The target is a ribbon-helix-helix protein of the CopG family: MTIINFKVDEEKKKKIEKITKIKGYKSVSDFIRKIIEKEMDLQNKIDDFLEKNPPLDRKKINIPDYIPDGKYLGISRNSIVAIGNSAQEVASILAEKFPDSASGILHKGHDSEKIDFMFSIFSLDDSKWYHQPLNYL

The starting design is a 74-residue minibinder: SRRLPALAVTAVNIIANRGPGLSPEERRQIRRHLSRRMPEEEVDRILAFGEELRRNPPPSPREQYQAIVRFAYQ

Structure prediction before any mutation:
């Protein structure tokens, strides 16, 4: 068991003591400990998510040459996880099979490696907005 | 109810990085999709946070992504 000490001015000390009483904690130390524990738990969840869902980065995505131009590629964790003939087909696969993944869609083409990142959470029809490039996530 | 952090992260990323902002049609489609999965109050939180990030982006894309992930767990 170790002790962490910090200083607060008297005005802040009085506010902390009032909040402690209003919220029903037995002491300021107990109140502060609960806040710290909640924040540490939150940070652990954030760290776990970031490990499983790194930001999508086109530079980390290797597209095999055997995949024909014109295919739509579903991307999760910077890996190809779905291939289809339309963005809607791939989006449906991503929404159903990878609901816990922050994912995107890439259209393989001849002259461009532009990435149209579409979200697995949107079951979109052929509306113009989801077929247009969303410049960078 | 079920917690869908990836859903929230994805939605906020769309909104925050939609340069001119969401059109009325885009906003309706996002709201419709999210409302199938979560209460309208949570949908409102997502739309508001995404717009705030769009108007006042953090200094870097990494910081923005981390803020979005933190939001999704709150």
């Amino acid at each position: 068991m170790t002790i962490i000490n910090f200083k607060v001015d008297e005005e802040k000390k009085k506010k902390i003591e009032k909040i402690t009483k209003i919220k029903g904690y037995k002491s300021v130390s107990d109140f502060i400990r609960k806040i710290i524990e909640k924040e540490m738990d939150l940070q652990n969840k954030i760290d776990d998510f970031l490990e499983k869902n790194p930001p999508l980065d086109r530079k980390k995505i290797n597209i095999p040459d055997y995949i024909p131009d014109g295919k739509y590629l579903g991307i999760s964790r910077n890996s190809i996880v779905a291939i289809g003939n339309s963005a809607q087909e791939v989006a449906s696969i991503l929404a159903e099979k990878f609901p816990d993944s922050a994912s995107g869609i890439l259209h393989k083409g001849h002259d461009s490696e532009k990435i149209d990142f579409m979200f697995s959470i949107f079951s979109l029809d052929d509306s113009k907005w989801y077929h247009q490039p969303l410049n960078y996530l | 109810s079920r917690r869908l952090p990836a859903l929230a992260v994805t939605a906020v990323n769309i909104i925050a990085n939609r340069g001119p902002g969401l059109s009325p049609e885009e906003r309706r489609q996002i709201r419709r999709h999210l409302s199938r999965r979560m209460p309208e109050e949570e949908v409102d939180r997502i739309l508001a946070f995404g717009e705030e990030l769009r108007r006042n982006p953090p200094p870097s894309p990494r910081e923005q992504y981390q803020a979005i992930v933190r939001f999704a767990y709150q």

The site includes a helical face of the target, where L42, I46, F49 and L50 lie beside the charged E39 and K45, a loop from P99 to S103, and a largely hydrophobic stretch from F117 to L124. Helix 4 of the binder meets the helical face, helix 1 runs past F49 and the loop toward the hydrophobic stretch, and helix 2 lies near target F122 and W129. All structures and binding effects here are computed, and only experiments could confirm them. Each variant is made from the best design so far, called the template, and compared with it. Replacements always refer to the binder.

The N13Q variant's predicted affinity stays about level with the template. In helix 1, N13 has no lasting partner, whereas the longer glutamine reaches target F117. The binder shifts and also picks up target D125 and P54, but the added contacts bring no clear advantage, and the replacement is set aside.

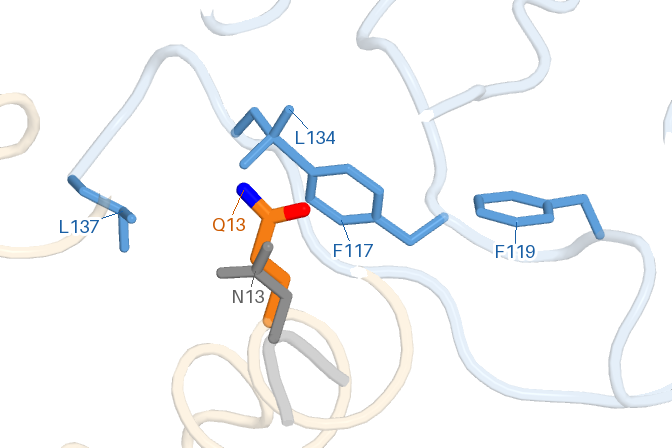
N13Q is shown with the old side chain in gray, the new one in orange, and target F117, F119, L134 and L137 in blue. Dashes in these pictures mark polar contacts in a single prediction; only those that persist from model to model count as bonds in the text.

In short, the prediction for L7E/E26Q/H33A is far worse. In the template, binder L7 rests against target I121, E26 grazes target W129, and H33 lies on target F122 and hydrogen-bonds to its backbone. The variant cannot be placed reliably on the target. A charge at the hydrophobic contact of position 7 is a plausible cause, although the replacements are not tested separately.

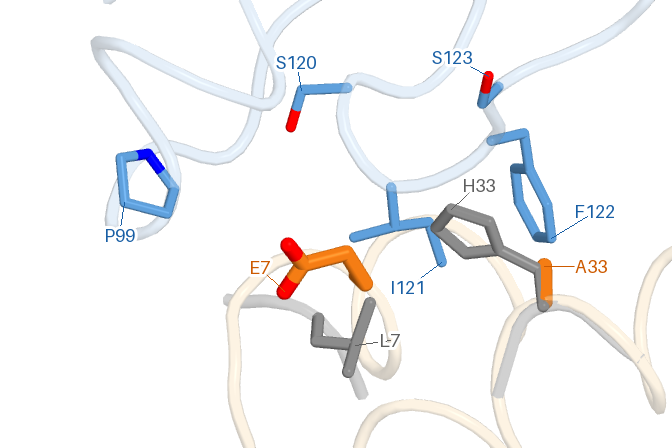
H33A and L7E are laid onto the template's pose, near target P99, I121 and F122.

The T10N/Y73L variant is expected to bind more strongly than the template. In helix 1, T10 only brushes target A102 and I121, while asparagine settles against F119. In helix 4, leucine keeps the tyrosine's contacts with target K45 and F49 and adds I46, suggesting that a compact aliphatic group suits this face. As the binder moves, its A6 also gains a backbone hydrogen bond to target D100. Either replacement could be responsible, and both enter the template.

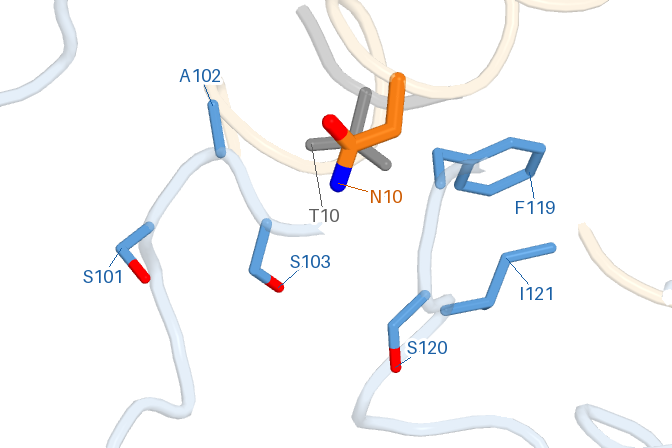
T10N is shown with target A102, S103, F119 and I121.

The computed affinity of L4S/H33A remains close to that of the new template. Serine in the binder's opening loop hydrogen-bonds to target D100, which leucine hardly reached, while alanine in helix 2 gives up the histidine's contacts with target I121 and L124. The pose changes, and helix 1 loses target F119 and its backbone bond to D100. Gains and losses may cancel; the template stands.

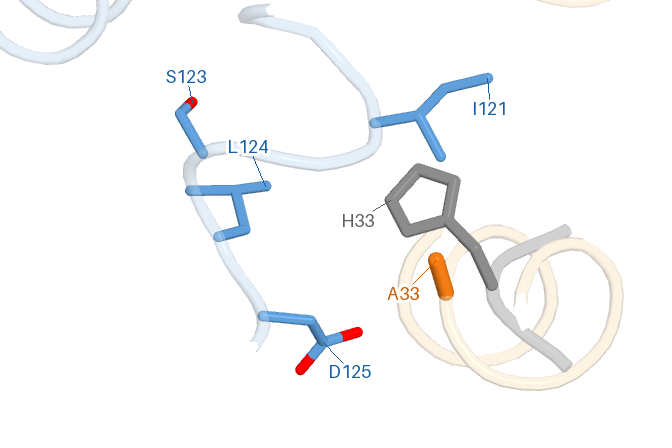
H33A appears beside target I121, S123, L124 and D125.

In a word, the forecast for L4H/V9L/I30L is worse. Binder H4 finds no steady partner, L9 meets target F49 as valine did, and residue 30 exchanges target W129 for I121. In the shifted complex, binder P5 and A6 both come away from target F49. The larger leucine at position 9 may displace its neighbors from that ring, though the other replacements could contribute.

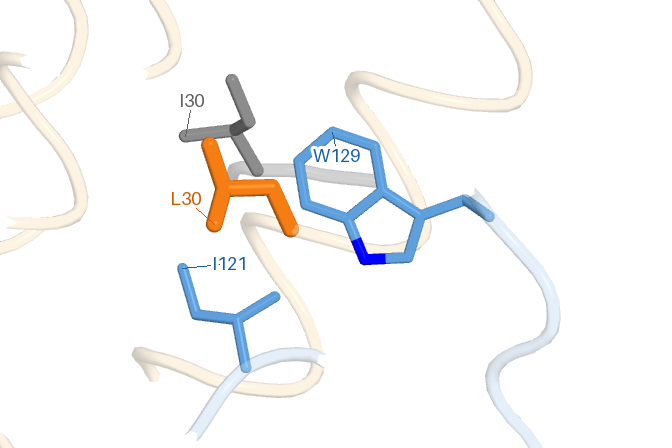
I30L is shown with target I121 and W129.

The P5R variant is predicted to show far weaker binding than the template. P5 sits at the start of binder helix 1, against target F49, and with arginine there no dependable bound arrangement emerges. Proline both suits the first turn of a helix and offers a compact nonpolar surface, and a long, charged side chain probably replaces it poorly.

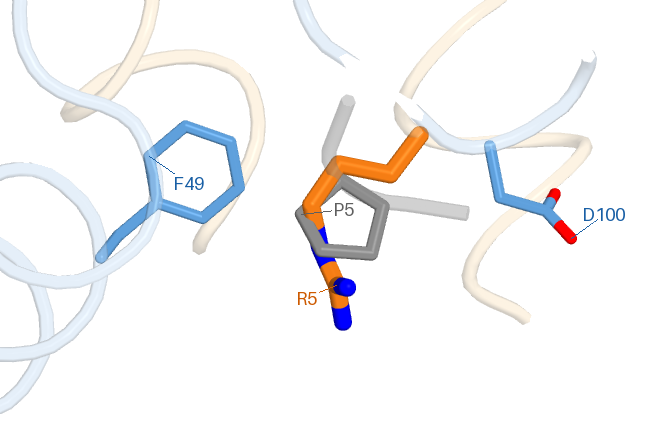
P5R is drawn near target F49 and D100.

The modelled affinity of L4H/I30Y/Y65H sinks below that of the template. In helix 4, Y65 lies against target L50, P54 and P55 and hydrogen-bonds to the backbone of N53; histidine retains only L50. Binder Y30 skims target I121 in place of the contact with W129, H4 is again unengaged, and the binder shifts. Losing the tyrosine's reach is a likely cost, but this variant does not isolate it.

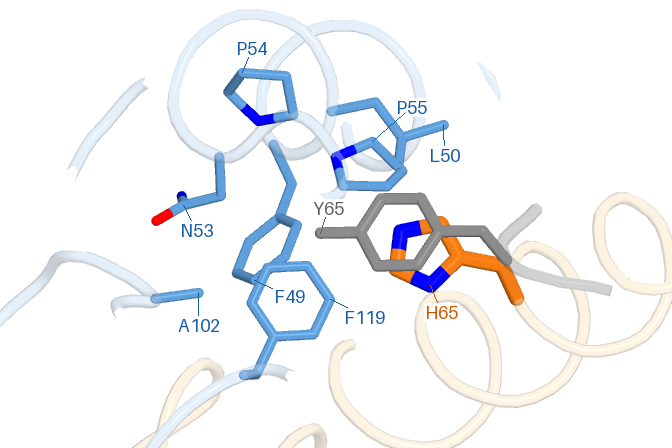
Y65H is shown among target F49, L50, N53, P54 and P55.

The one-word prediction for Q29A is neutral. This helix 2 glutamine makes only glancing contact with target D126, so alanine presumably removes little of value. A change in pose also separates binder I14 from target F119 without evident penalty. The template keeps Q29.

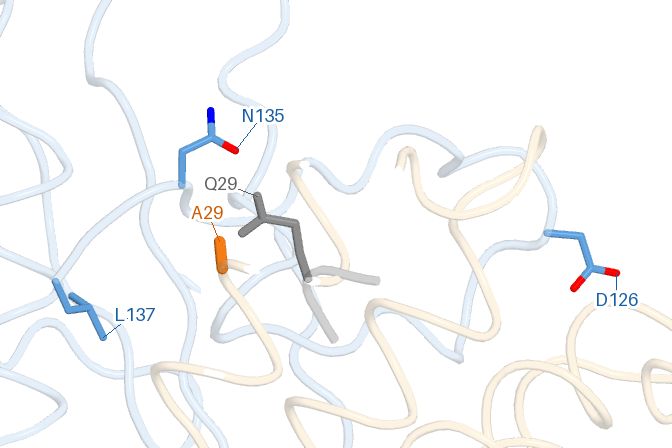
Q29A appears with target D126, N135 and L137.

The R37K variant is expected to bind on par with the template. Lysine preserves the positive charge in helix 2 but drops a marginal contact with target L124. Elsewhere the binder gains contacts with target I121 and Q132 and loses its backbone bond to D100. The replacement is not retained.

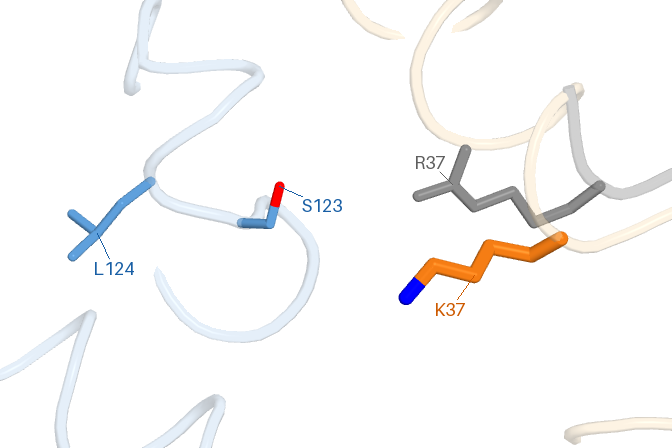
R37K is shown beside target S123 and L124.

The predicted affinity of L4R/N13Q/H33A rises above the template, and this variant takes its place. Binder R4 lightly touches target P99 instead of D100, Q13 just reaches target L137, and A33 sits against target F122, whereas histidine met I121 and L124. Binder A6 loses its bond to target D100, and N10 leaves target F119. These contacts do not explain the gain. N13Q was neutral in the starting design and H33A has appeared in neutral and much poorer variants, so the benefit may depend on R4 or on the combination.

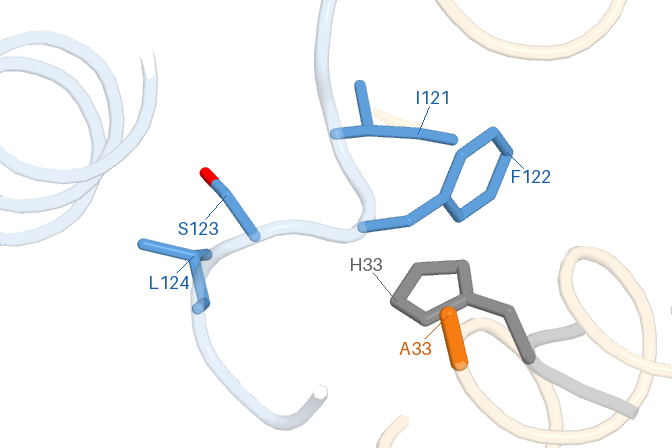
H33A is drawn with target I121, F122, S123 and L124.

Put briefly, the computed result for R18Y/V69F is far worse. In helix 4, V69 fits among target I46, F49 and L50; phenylalanine keeps I46 and F49 but trades L50 for L137. Y18, in a binder loop, gains only faint contact with target Y130 and Q132. The binder moves, parting its Y65 from target L50 and breaking a hydrogen bond that its N10 makes to the target S103 backbone. A new salt bridge from binder R4 to target D100 does not compensate. The ring at position 69 may be too bulky, although Y18 cannot be excluded.

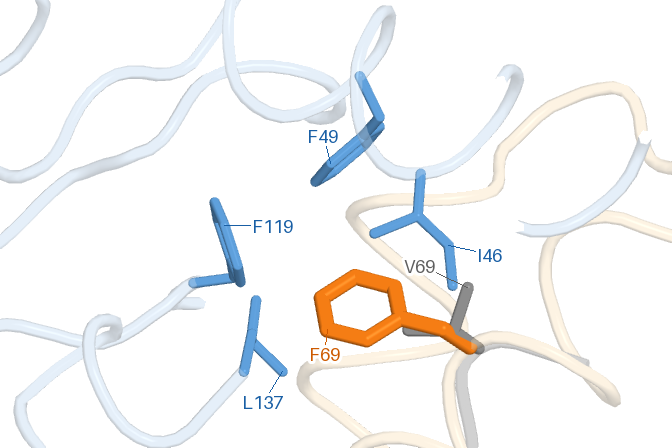
V69F is shown near target I46, F49, F119 and L137, with the old binder laid onto the new pose.

The I14A variant is predicted to show stronger binding than the template. Isoleucine in helix 1 contacts target F119 and I121, whereas alanine lies against F117 and M118. Here a single replacement accounts for the gain. A methyl group probably lets the helix sit more comfortably against these large side chains, and alanine also favors helix formation. A14 is carried forward.

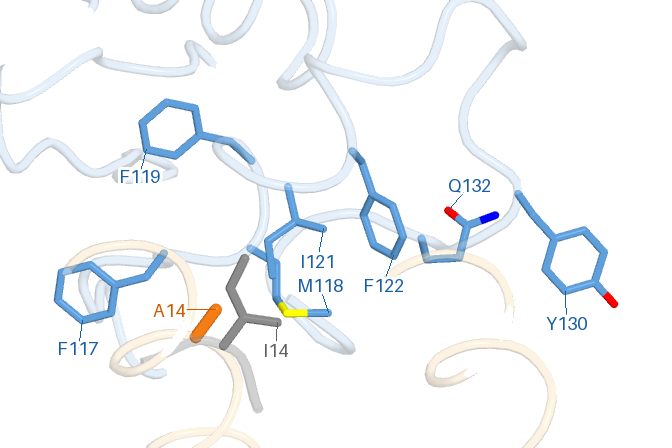
I14A appears among target F117, M118, F119 and I121.

The computed affinity of N10D/R70E falls below that of this template. Binder D10 keeps target A102 and the hydrogen bond to the S103 backbone but loses S120. In helix 4, R70 forms a salt bridge with target E39 and lies along L42 and I46; glutamate keeps only I46. Reversing the charge near an acidic partner is a reasonable explanation, though both replacements sacrifice contact.

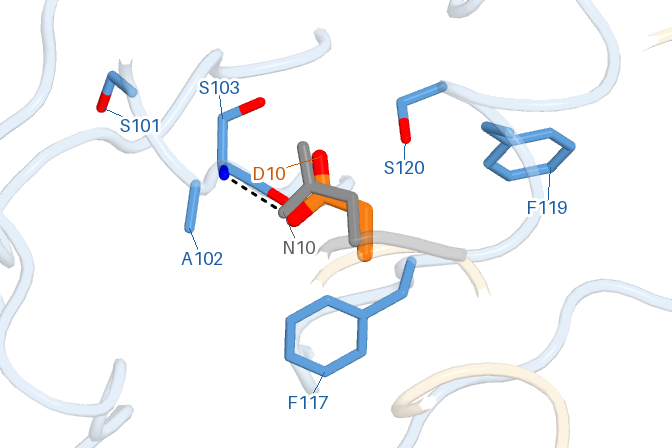
N10D is shown with target S101, A102, S103 and S120.

Summed up in a word, the prediction for A6E/R32L is worse. In helix 1, A6 tucks against target D100 and S101. Glutamate keeps these neighbors and adds target F49, but brings its negative charge close to that of D100. Since binder residue 32 has no steady target partner in either form, repulsion at position 6 is the likelier cause.

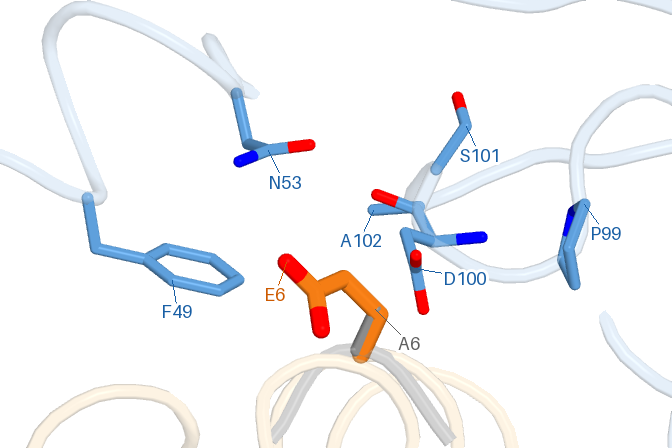
A6E is drawn beside target F49, D100 and S101.

Made in the current template, Q29A is again expected to leave binding about the same. Binder Q29 now rests on target F122 and Y130, and alanine contacts W129 instead. Its tolerance in both settings suggests that the glutamine side chain contributes little. The template is unchanged.

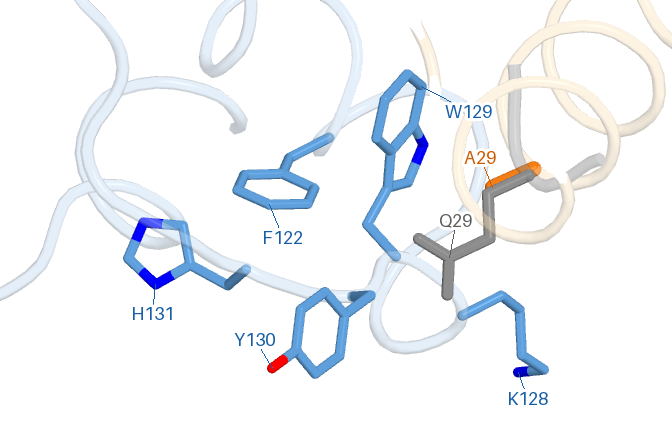
Q29A is shown with target F122, W129 and Y130.

The modelled affinity of L34F holds roughly level with the template. In helix 2, leucine scarcely reaches target I121, while phenylalanine engages both I121 and L124. However, binder A11 loses its own contact with target I121, so the ring may simply redistribute the packing. L34 stays.

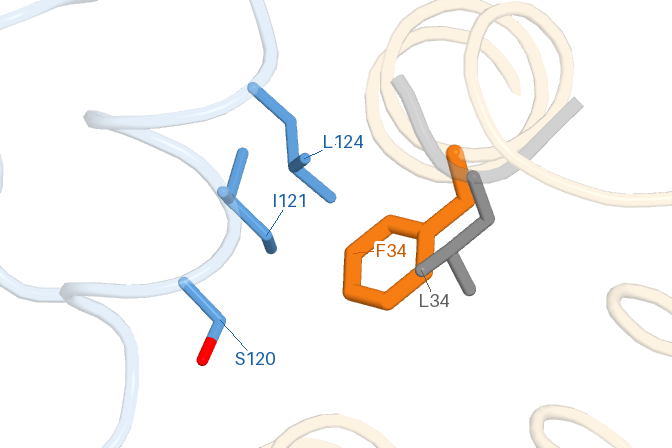
L34F appears near target S120, I121 and L124.

For E25Q, the forecast in a word is neutral. Neither side chain at this helix 2 position makes lasting contact with the target, which is consistent with the charge mattering little. Binder A33 gains a contact with target W129, but the variant is not adopted.

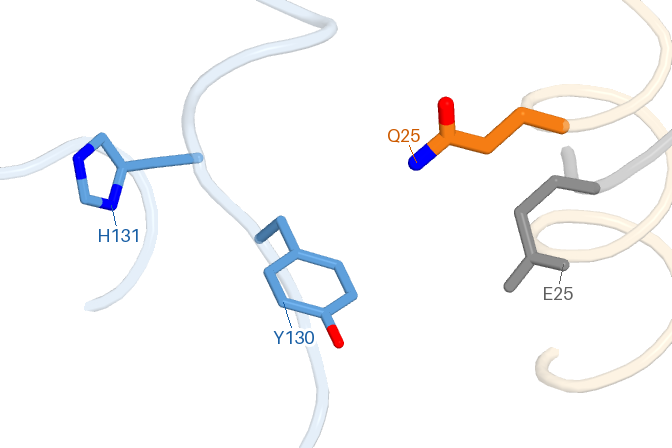
E25Q is drawn with target Y130 and H131.

The Q74N variant is predicted to bind about as well as the template. The binder's terminal residue leans on target L42 with either amide, so the extra length of glutamine seems unimportant. Q74 remains.

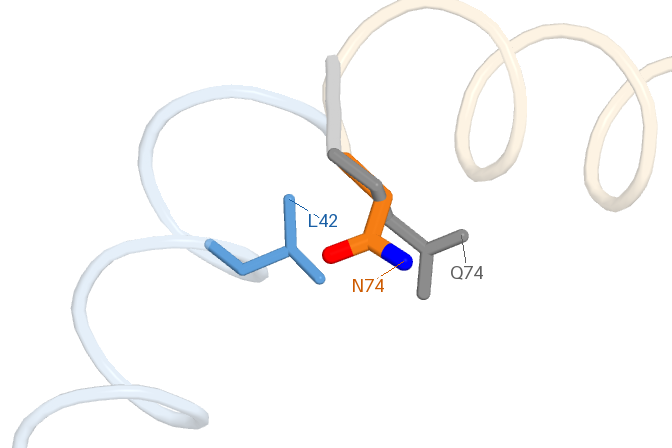
Q74N is shown beside target L42.

The predicted affinity of N10T/A14I/R18M drops below the template. Restoring threonine at position 10 removes the hydrogen bond to the target S103 backbone and leaves only light contacts. Binder I14 meets target F122 instead of F117 and M118, and residue 18 moves from target Y136 to Q132 as the pose changes. The result agrees with the earlier benefit of alanine at position 14, although all three replacements may share in the loss.

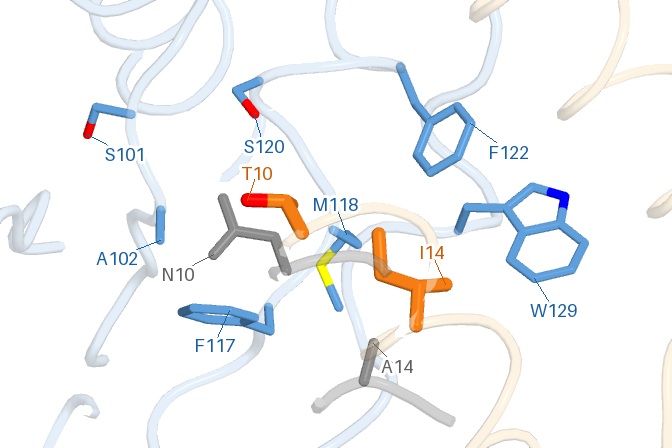
N10T and A14I appear with target A102, F117, M118, S120 and F122.

The best design overall is therefore L4R/T10N/N13Q/I14A/H33A/Y73L, which has a confidently modelled interface and is predicted to be far better than the starting design: SRRRPALAVNAVQAIANRGPGLSPEERRQIRRALSRRMPEEEVDRILAFGEELRRNPPPSPREQYQAIVRFALQ

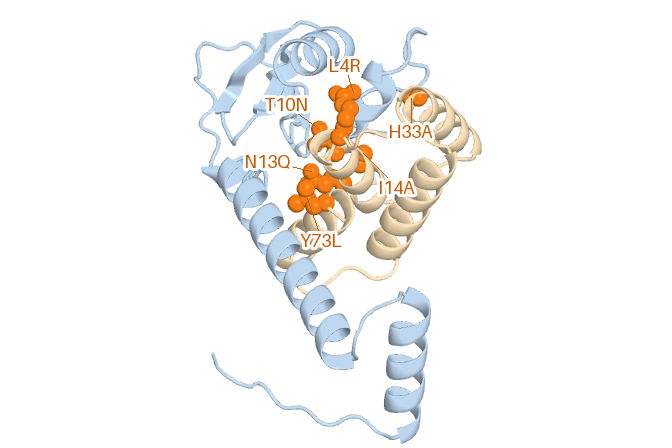
The final complex is shown with the target in pale blue, the binder in pale orange, and side chains that differ from the start as orange spheres.

The predictions favor a binder that covers the target's helical face with well-fitted hydrophobic groups. On helix 4, these are tyrosine at 65, which also bonds to the target N53 backbone, and compact aliphatic residues at 69 and 73 against target I46 and F49, with arginine at 70 pairing with target E39. On helix 1, they favor proline at 5, a small uncharged residue at 6 beside target D100, nonpolar residues at 7 and 9, asparagine at 10 for the target S103 backbone, and alanine at 14 against target F117 and M118. Of these preferences, only those at 5 and 14 rest on single replacements.

On helix 2, I30 covers target M118, I121 and F122, while binder positions 25, 29, 34 and 37 tolerate the replacements tried, as does the terminal position 74. The models argue against arginine at 5 and, less directly, against acidic residues at 6, 7, 10 or 70, added bulk at 9 or 69, and a shorter ring at 65. For this target, they reward the fit of a side chain more than its size or the mere addition of contacts.